Researcher: The binder covers a mostly helical face of the enamine deaminase RidA from Dielma fastidiosa, along with an adjoining loop. It is a nanobody, numbered sequentially rather than by an antibody scheme.

Target: MLKIDRIDSSKGASRIVKYNGIAYFTGHSARPGFKTLKEQTAAVLARYDELFAQHGLKKENIIVMNAYLADIKMIDEFNEVYEAWIDGVYAPAGVAVEAKPMGENNLLELQFNVAYDESEEA

Starting nanobody: EVQLVESGGGLVQAGGSLRLFCAASGFISSKNAMAWLRQAPGKRREWVALISAGGFKAYADSVKDRFTISRDNAKNTVSLQMNSLKPEDTAIYFCARSGQGEDWLWGQGTQVTVSS

Predicted structure:
Amino acid sequence: MLKIDRIDSSKGASRIVKYNGIAYFTGHSARPGFKTLKEQTAAVLARYDELFAQHGLKKENIIVMNAYLADIKMIDEFNEVYEAWIDGVYAPAGVAVEAKPMGENNLLELQFNVAYDESEEA
Amino acid sequence: EVQLVESGGGLVQAGGSLRLFCAASGFISSKNAMAWLRQAPGKRREWVALISAGGFKAYADSVKDRFTISRDNAKNTVSLQMNSLKPEDTAIYFCARSGQGEDWLWGQGTQVTVSS
Repeated sequence: MLKIDRIDSSKGASRIVKYNGIAYFTGHSARPGFKTLKEQTAAVLARYDELFAQHGLKKENIIVMNAYLADIKMIDEFNEVYEAWIDGVYAPAGVAVEAKPMGENNLLELQFNVAYDESEEA
Repeated sequence: EVQLVESGGGLVQAGGSLRLFCAASGFISSKNAMAWLRQAPGKRREWVALISAGGFKAYADSVKDRFTISRDNAKNTVSLQMNSLKPEDTAIYFCARSGQGEDWLWGQGTQVTVSS
């Protein structure tokens, strides 16, 4: 029987699904109240820092980043904030593409996959 | 119950400095984001600065390089150092903590007035 841990589950999604040493996050946008892409990027990255701290995950163990931007021409604004946040030796594999995020005012949705040590879960 | 109390506001001349403090009572967690927002007369509340659980700091473009957010988890405090103040920085400043889901928990605010 597969050991699959599902965290903060709703009818159609779990916030985090852990399986075989990888934590798969649902996509996140910024909490309300952030206007520009730079502000929304900072807010969603702060949301991930909170989730990492809450679940014992480490930013250095991110293996995949998927970014969905409402306007890909604004990629340099996203990169300015993201690169400041991820600075160091643990850059993930990643992709940024243009897509309409859910939510009327959302300019960004961001998804991470994060490695973790299963032996530390017990 | 968490309660946020801001202090350190006041009247200052343009070009001057102020340091705002936010004290949290009750439950405090280093695992929450903390933020400063402000509301000028007749304007919508706007984001000013944020510090993440991981220590990542971000600022609104209008205050970047002039304002610095810091937190002291041992004292359950967050501060905002405001340098090179301008009249357009005049506002009520609110401390905020991330909550469950989409909500923020806010304080009552402290007035900052920058005279020209």

Modeller: Every structure and binding effect here is computed, not measured. Mutations are always in the binder, and each round builds on the current lead, the best design so far.

Researcher: Round 1 makes Gly99Tyr and Glu102Trp in CDR3. Gly99's backbone hydrogen-bonds to target Arg31, while Glu102 touches target Pro32 and salt-bridges to Arg47. Does the variant bind more tightly?

Modeller: No, less tightly, by prediction. Tyr99 finds no steady partner, and Trp102 rests against target His28, Arg31 and Arg47. That packing probably cannot replace the lost polar bonds.

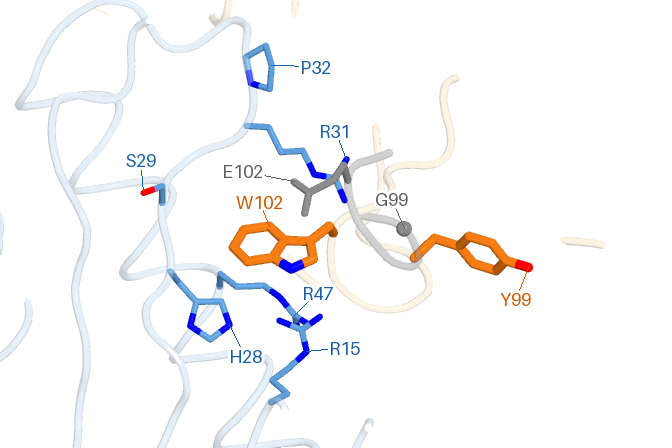
Gly99Tyr and Glu102Trp near target Arg31 and Arg47, with old side chains gray, new ones orange and target residues blue. Dashes in these pictures mark polar contacts in a single prediction; some don't hold up in repeat predictions, and the text doesn't count them.

Researcher: Would Ser52Lys, Phe56Asn and Glu102Val strengthen the grip? In CDR2, Ser52 touches target Ala46 and hydrogen-bonds to Asp49, and Phe56 lies against target Ala42, Ala84 and Trp85. Glu102 pairs with Arg47.

Modeller: No, the predicted grip is far weaker. No reliable binding position emerges, perhaps because three different interactions are disturbed together.

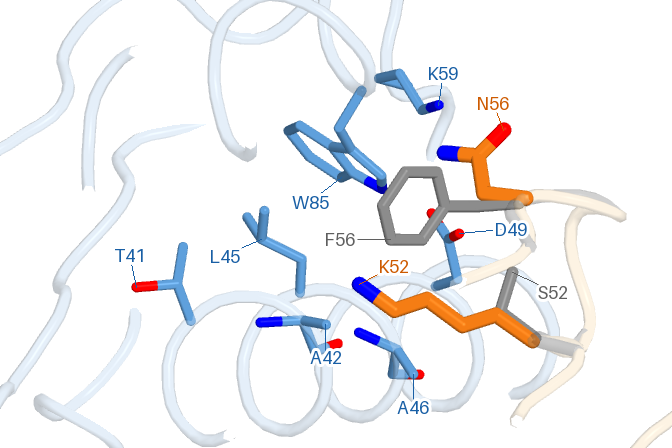
Ser52Lys and Phe56Asn, overlaid on the earlier pose, near target Asp49 and Trp85.

Researcher: Would Ala33Ser and Phe56Trp hurt? Ala33, in CDR1, grazes target Glu50, and Phe56 covers that nonpolar patch.

Modeller: No, they should help, and this becomes the current lead. Ser33 hydrogen-bonds to Glu50 through backbone and side chain, while Trp56 meets target Ala42, Leu45, Val81 and Trp85. The hydroxyl and the larger ring may both contribute.

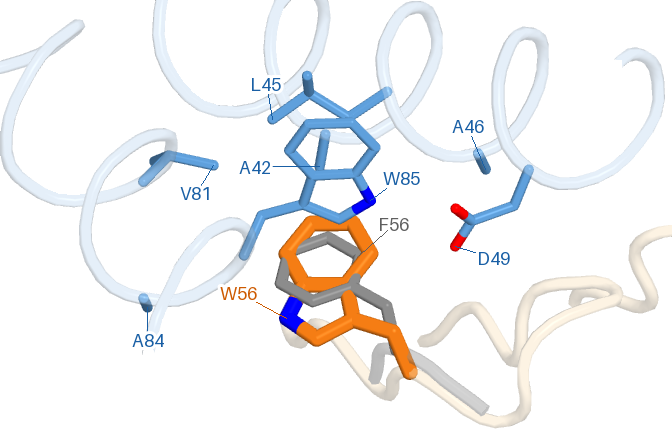
Phe56Trp beside target Leu45, Val81 and Trp85.

Researcher: Gly101's backbone bonds to target Arg31, and Glu102 pairs with Arg47. Do Gly101Asp and Glu102Asp tighten binding?

Modeller: No, predicted binding is about equal, so neither is kept. Asp101 preserves the backbone bond, but Asp102 only brushes Arg47. Extra negative charge near arginines seems insufficient by itself.

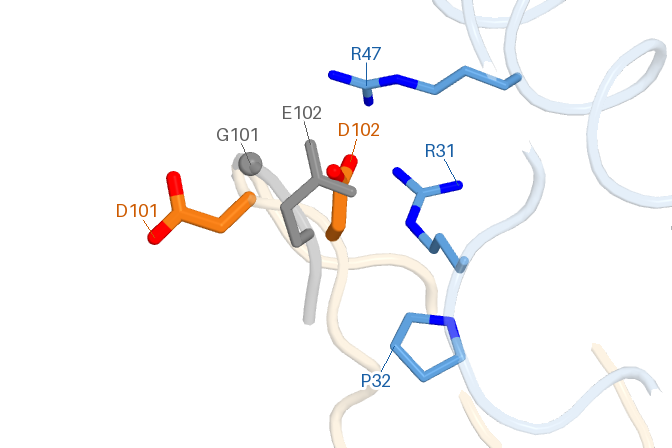
Gly101Asp and Glu102Asp near target Arg31 and Arg47.

Researcher: Would Gly99Thr with Glu102Asp strengthen the grip? The old residues bond to target Arg31 and Arg47, respectively.

Modeller: Yes, the modelled grip strengthens, and both join the current lead. Those bonds persist, and binder Asp103 adds a backbone hydrogen bond to Arg31. Threonine, less flexible than glycine, may help organize the loop, though its effect is not isolated.

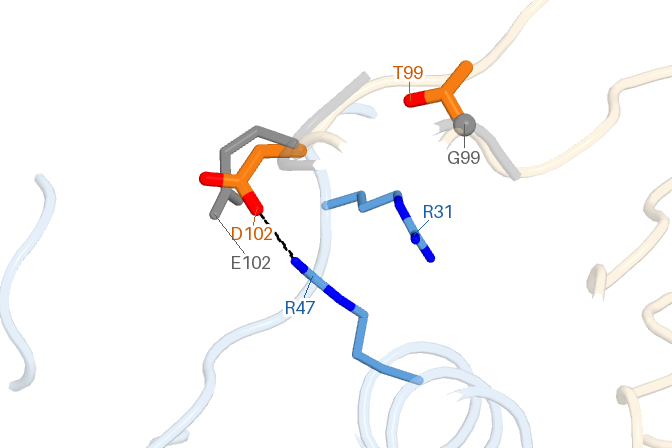
Gly99Thr and Glu102Asp beside target Arg31 and Arg47.

Researcher: Would Ser33Ala, Trp56Phe and Thr99Ile hurt? Ser33 bonds to target Glu50, Trp56 covers the patch around Trp85, and Thr99 bonds to Arg31.

Modeller: Yes, they are predicted to hurt badly. Ala33 hardly meets Glu50, and Phe56 misses target Leu45 and Val81. Ile99 keeps its backbone bond, but binder Gly101 loses its own. A new bond from binder Asn32 to Glu50 apparently cannot compensate.

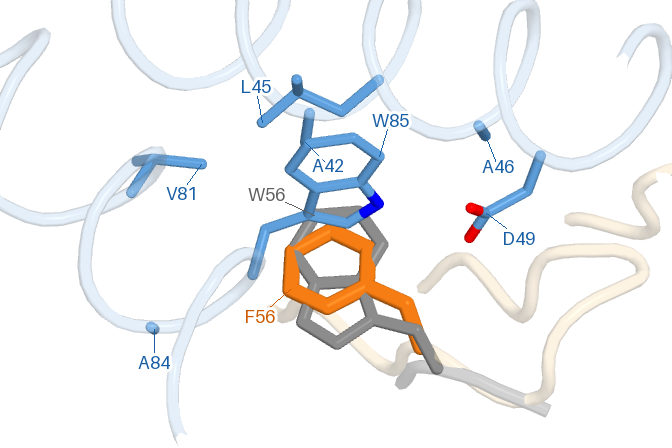
Trp56Phe near target Leu45, Val81 and Trp85.

Researcher: Asn32 skims target Glu50, and Gln100 skims target Gln54. Do Asn32Lys and Gln100Asp give tighter binding?

Modeller: No, computed binding is about as tight, and the current lead stays. Both replacements remain marginal contacts, with no salt bridge from Lys32 to Glu50, which may explain the indifference.

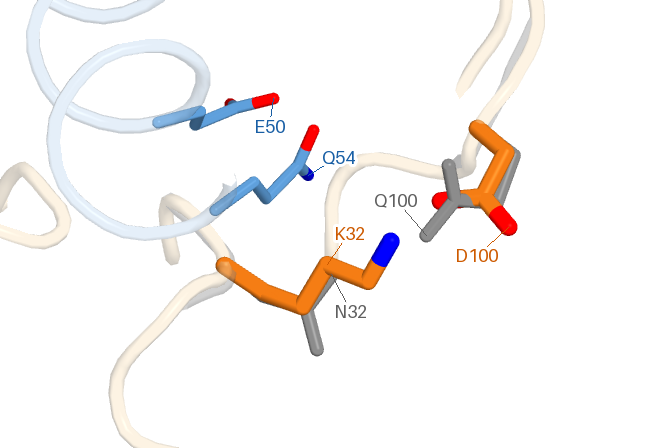
Asn32Lys and Gln100Asp near target Glu50 and Gln54.

Researcher: Would Ser33Ala, Ala53Val and Trp56Phe strengthen the grip? Ser33 bonds to target Glu50, binder Ala53 touches Asp49 and Glu50, and Trp56 occupies the nonpolar patch.

Modeller: No, the predicted grip weakens. Ala33 keeps only a backbone bond, Val53 touches only Glu50, and Phe56 reaches just Ala42 and Trp85. This again suggests that Ser33, Trp56 or both matter.

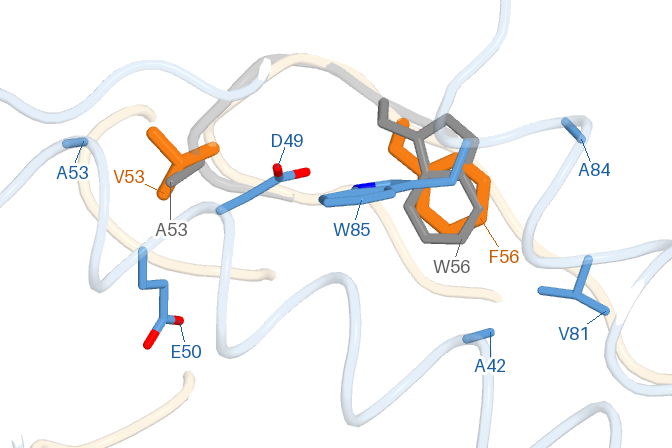
Ala53Val and Trp56Phe near target Glu50 and Trp85.

Researcher: Would Leu50Tyr, Ser52Lys and Asp102Gln hurt? Leu50 sits against target Ala46, Ser52 bonds to Asp49, and Asp102 pairs with Arg47.

Modeller: Yes, severely, in the prediction, and the binder's placement becomes uncertain. Lysine could complement Asp49 but may be too long here, while glutamine cannot form a salt bridge.

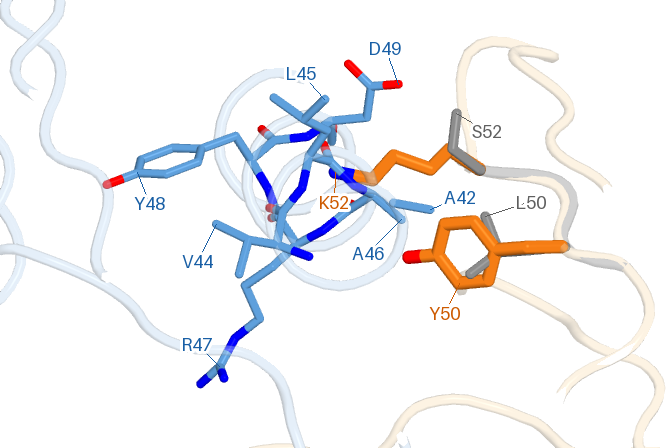
Leu50Tyr and Ser52Lys, overlaid on the earlier pose, near target Ala46 and Asp49.

Researcher: Do Leu50Gly, Ala58Thr and Asp103Ser tighten binding? Leu50 contacts target Ala46, Ala58 grazes Ala42, and Asp103's backbone bonds to Arg31.

Modeller: No, predicted binding is far looser, with no dependable pose. Glycine may leave a cavity against the helix, but the other mutations could share the blame.

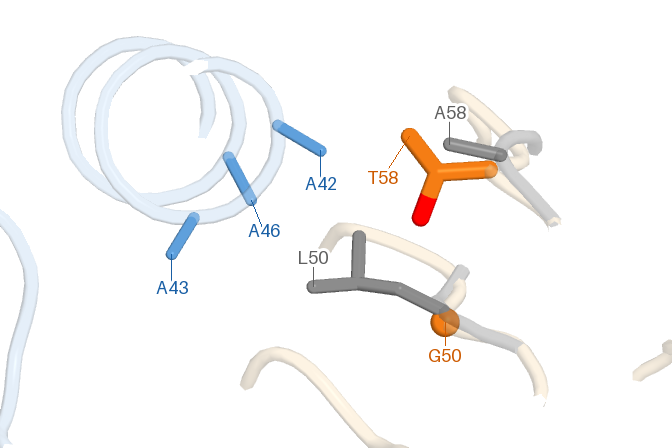
Leu50Gly and Ala58Thr, overlaid on the earlier pose, near target Ala42 and Ala46.

Researcher: Would Lys31Phe, Asn32Ser and Gly54Pro strengthen the grip? Lys31 lies against target Ala53 and Gln54, Asn32 skims Glu50, and Gly54 brushes Asp49.

Modeller: Yes, predicted binding strengthens, and all three enter the current lead. Phe31 keeps the same partners, Ser32 stays marginal, and Pro54 settles against Asp49. Binder Ser98 also gains contact with target Arg31. The aromatic ring may pack better, and proline may stiffen CDR2.

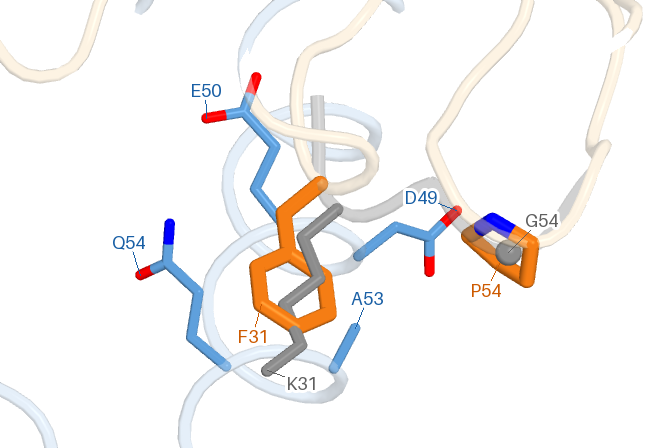
Lys31Phe and Gly54Pro near target Asp49, Ala53 and Gln54.

Researcher: Would Ala53Asn, Trp56Lys and Trp104Gln hurt? Binder Ala53 now grazes target Asp49 and Glu50, Trp56 covers the nonpolar patch, and Trp104 rests on target Arg31 and Phe34.

Modeller: Yes, the expected harm is large, and no trustworthy pose remains. Replacing two big rings with polar side chains probably sacrifices much of the packing.

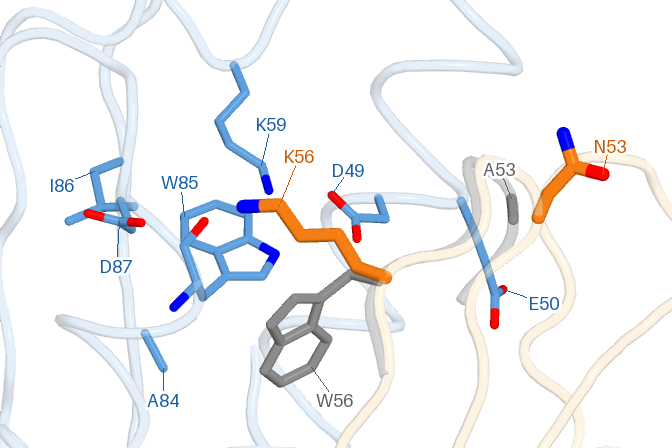
Ala53Asn and Trp56Lys, overlaid on the earlier pose, near target Asp49 and Trp85.

Researcher: Do Phe31Lys and Ala53Thr give tighter binding? Phe31 contacts target Ala53 and Gln54, while the binder's own Ala53 brushes Asp49 and Glu50.

Modeller: No, modelled binding is looser. Thr53 bonds to Asp49's backbone and touches Glu50, but Lys31 merely skims Glu50, and binder Ser33 loses both hydrogen bonds. The losses seem to outweigh the gain.

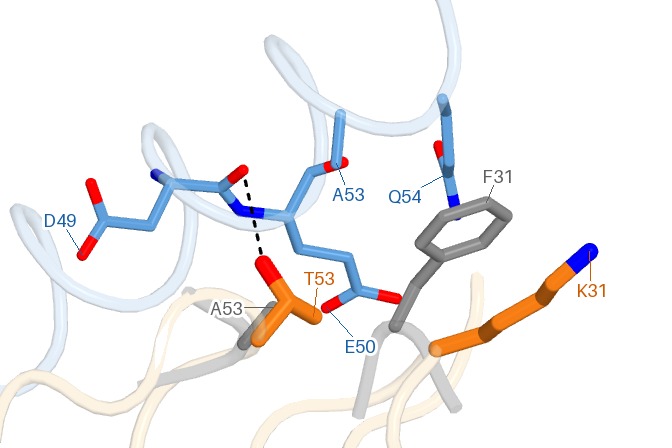
Phe31Lys and Ala53Thr near target Asp49, Glu50 and Ala53.

Researcher: Would Ser32His and Leu50Gly strengthen the grip? Ser32 grazes target Glu50, and Leu50 now covers target Ala43 and Ala46.

Modeller: No, the computed grip weakens sharply, with no convincing placement. Both Gly50 variants behave this way, suggesting that the position needs a side chain against the helix.

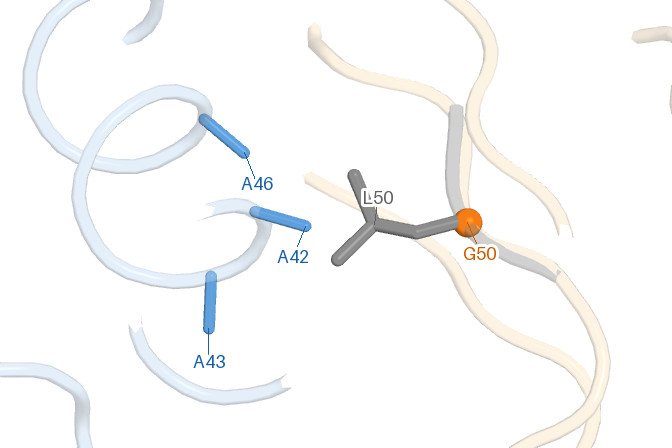
Leu50Gly, overlaid on the earlier pose, near target Ala43 and Ala46.

Researcher: Would Ser52Arg, Ala58Leu and Asp102Gly hurt? Ser52 bonds to target Asp49, Ala58 skims Ala42, and Asp102 pairs with Arg47.

Modeller: Yes, they are predicted to hurt greatly, leaving the pose unresolved. Arginine may crowd the helix, and glycine gives up the salt bridge.

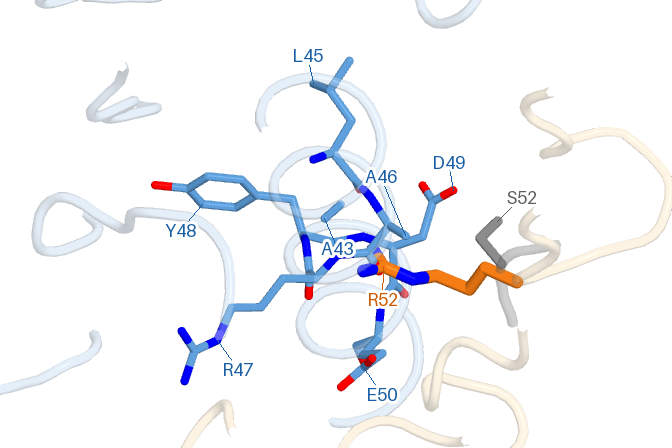
Ser52Arg, overlaid on the earlier pose, near target Ala46 and Asp49.

Researcher: Ser33 and Ser52 hydrogen-bond to target Glu50 and Asp49, respectively. Do Ser33Asp and Ser52Ala tighten binding?

Modeller: No, predicted binding is much looser, without a credible pose. Both hydroxyls disappear, and Asp33 would probably repel Glu50.

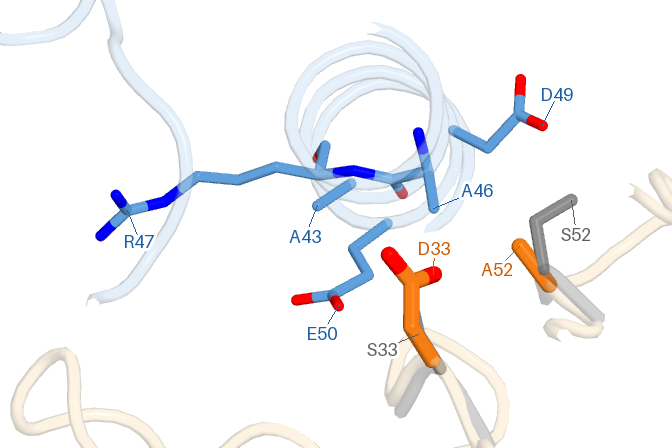
Ser33Asp and Ser52Ala, overlaid on the earlier pose, near target Asp49 and Glu50.

Researcher: Would Leu50Tyr and Pro54Leu strengthen the grip? Leu50 covers target Ala43 and Ala46, and Pro54 touches Asp49.

Modeller: No, the predicted grip weakens. Tyr50 meets target Phe34, Ala42 and Ala43 but not Ala46, while Leu54 reaches target Asp49 and Ala53. These broader contacts do not explain the decline, though losing proline's rigidity might.

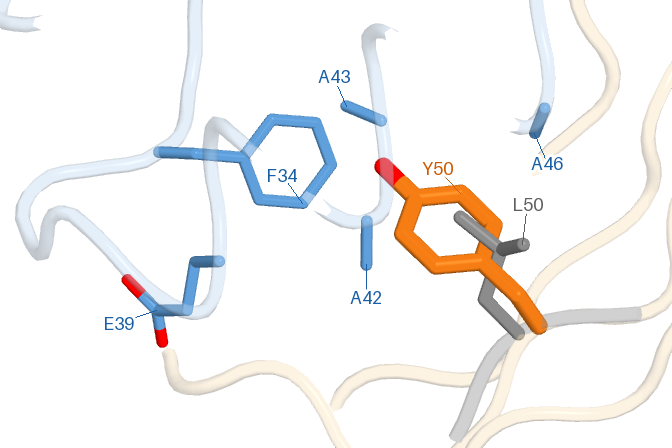
Leu50Tyr near target Phe34, Ala42 and Ala43.

Researcher: Which design comes out best overall?

Modeller: The one from round 11, carrying Lys31Phe, Asn32Ser, Ala33Ser, Gly54Pro, Phe56Trp, Gly99Thr and Glu102Asp. It is predicted to bind far better than the start, with a confidently modelled interface.

Final nanobody: EVQLVESGGGLVQAGGSLRLFCAASGFISSFSSMAWLRQAPGKRREWVALISAPGWKAYADSVKDRFTISRDNAKNTVSLQMNSLKPEDTAIYFCARSTQGDDWLWGQGTQVTVSS

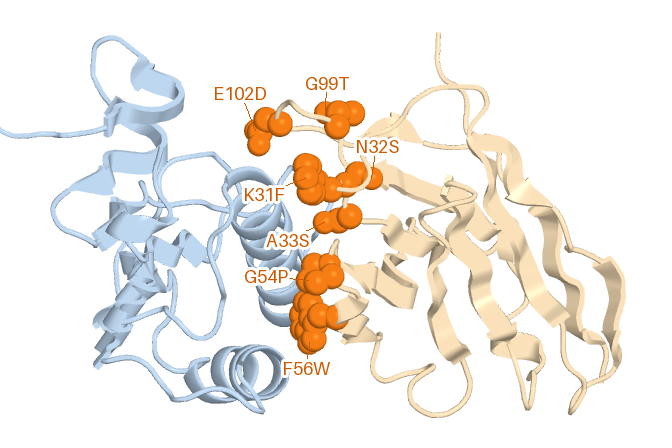
The final complex, with the target pale blue, the binder pale orange and changed side chains as orange spheres.

Researcher: What does this target want from a binder?

Modeller: The predictions favor small hydroxyl side chains at binder positions 33 and 52, facing target Glu50 and Asp49. For packing, they favor Leu50 over the helix alanines, Trp56 against the patch around target Trp85, Phe31 beside target Ala53 and Pro54 against Asp49.

In CDR3, they favor an acid at 102 for target Arg47, Trp104 against target Arg31 and Phe34, and backbone bonds to Arg31 from Thr99, Gly101 and Asp103.

They disfavor long basic residues at 52, an acid at 33, glycine at 50, bulky residues at 99 and polar replacements for the tryptophans. Since every round combines mutations, each individual preference remains an inference.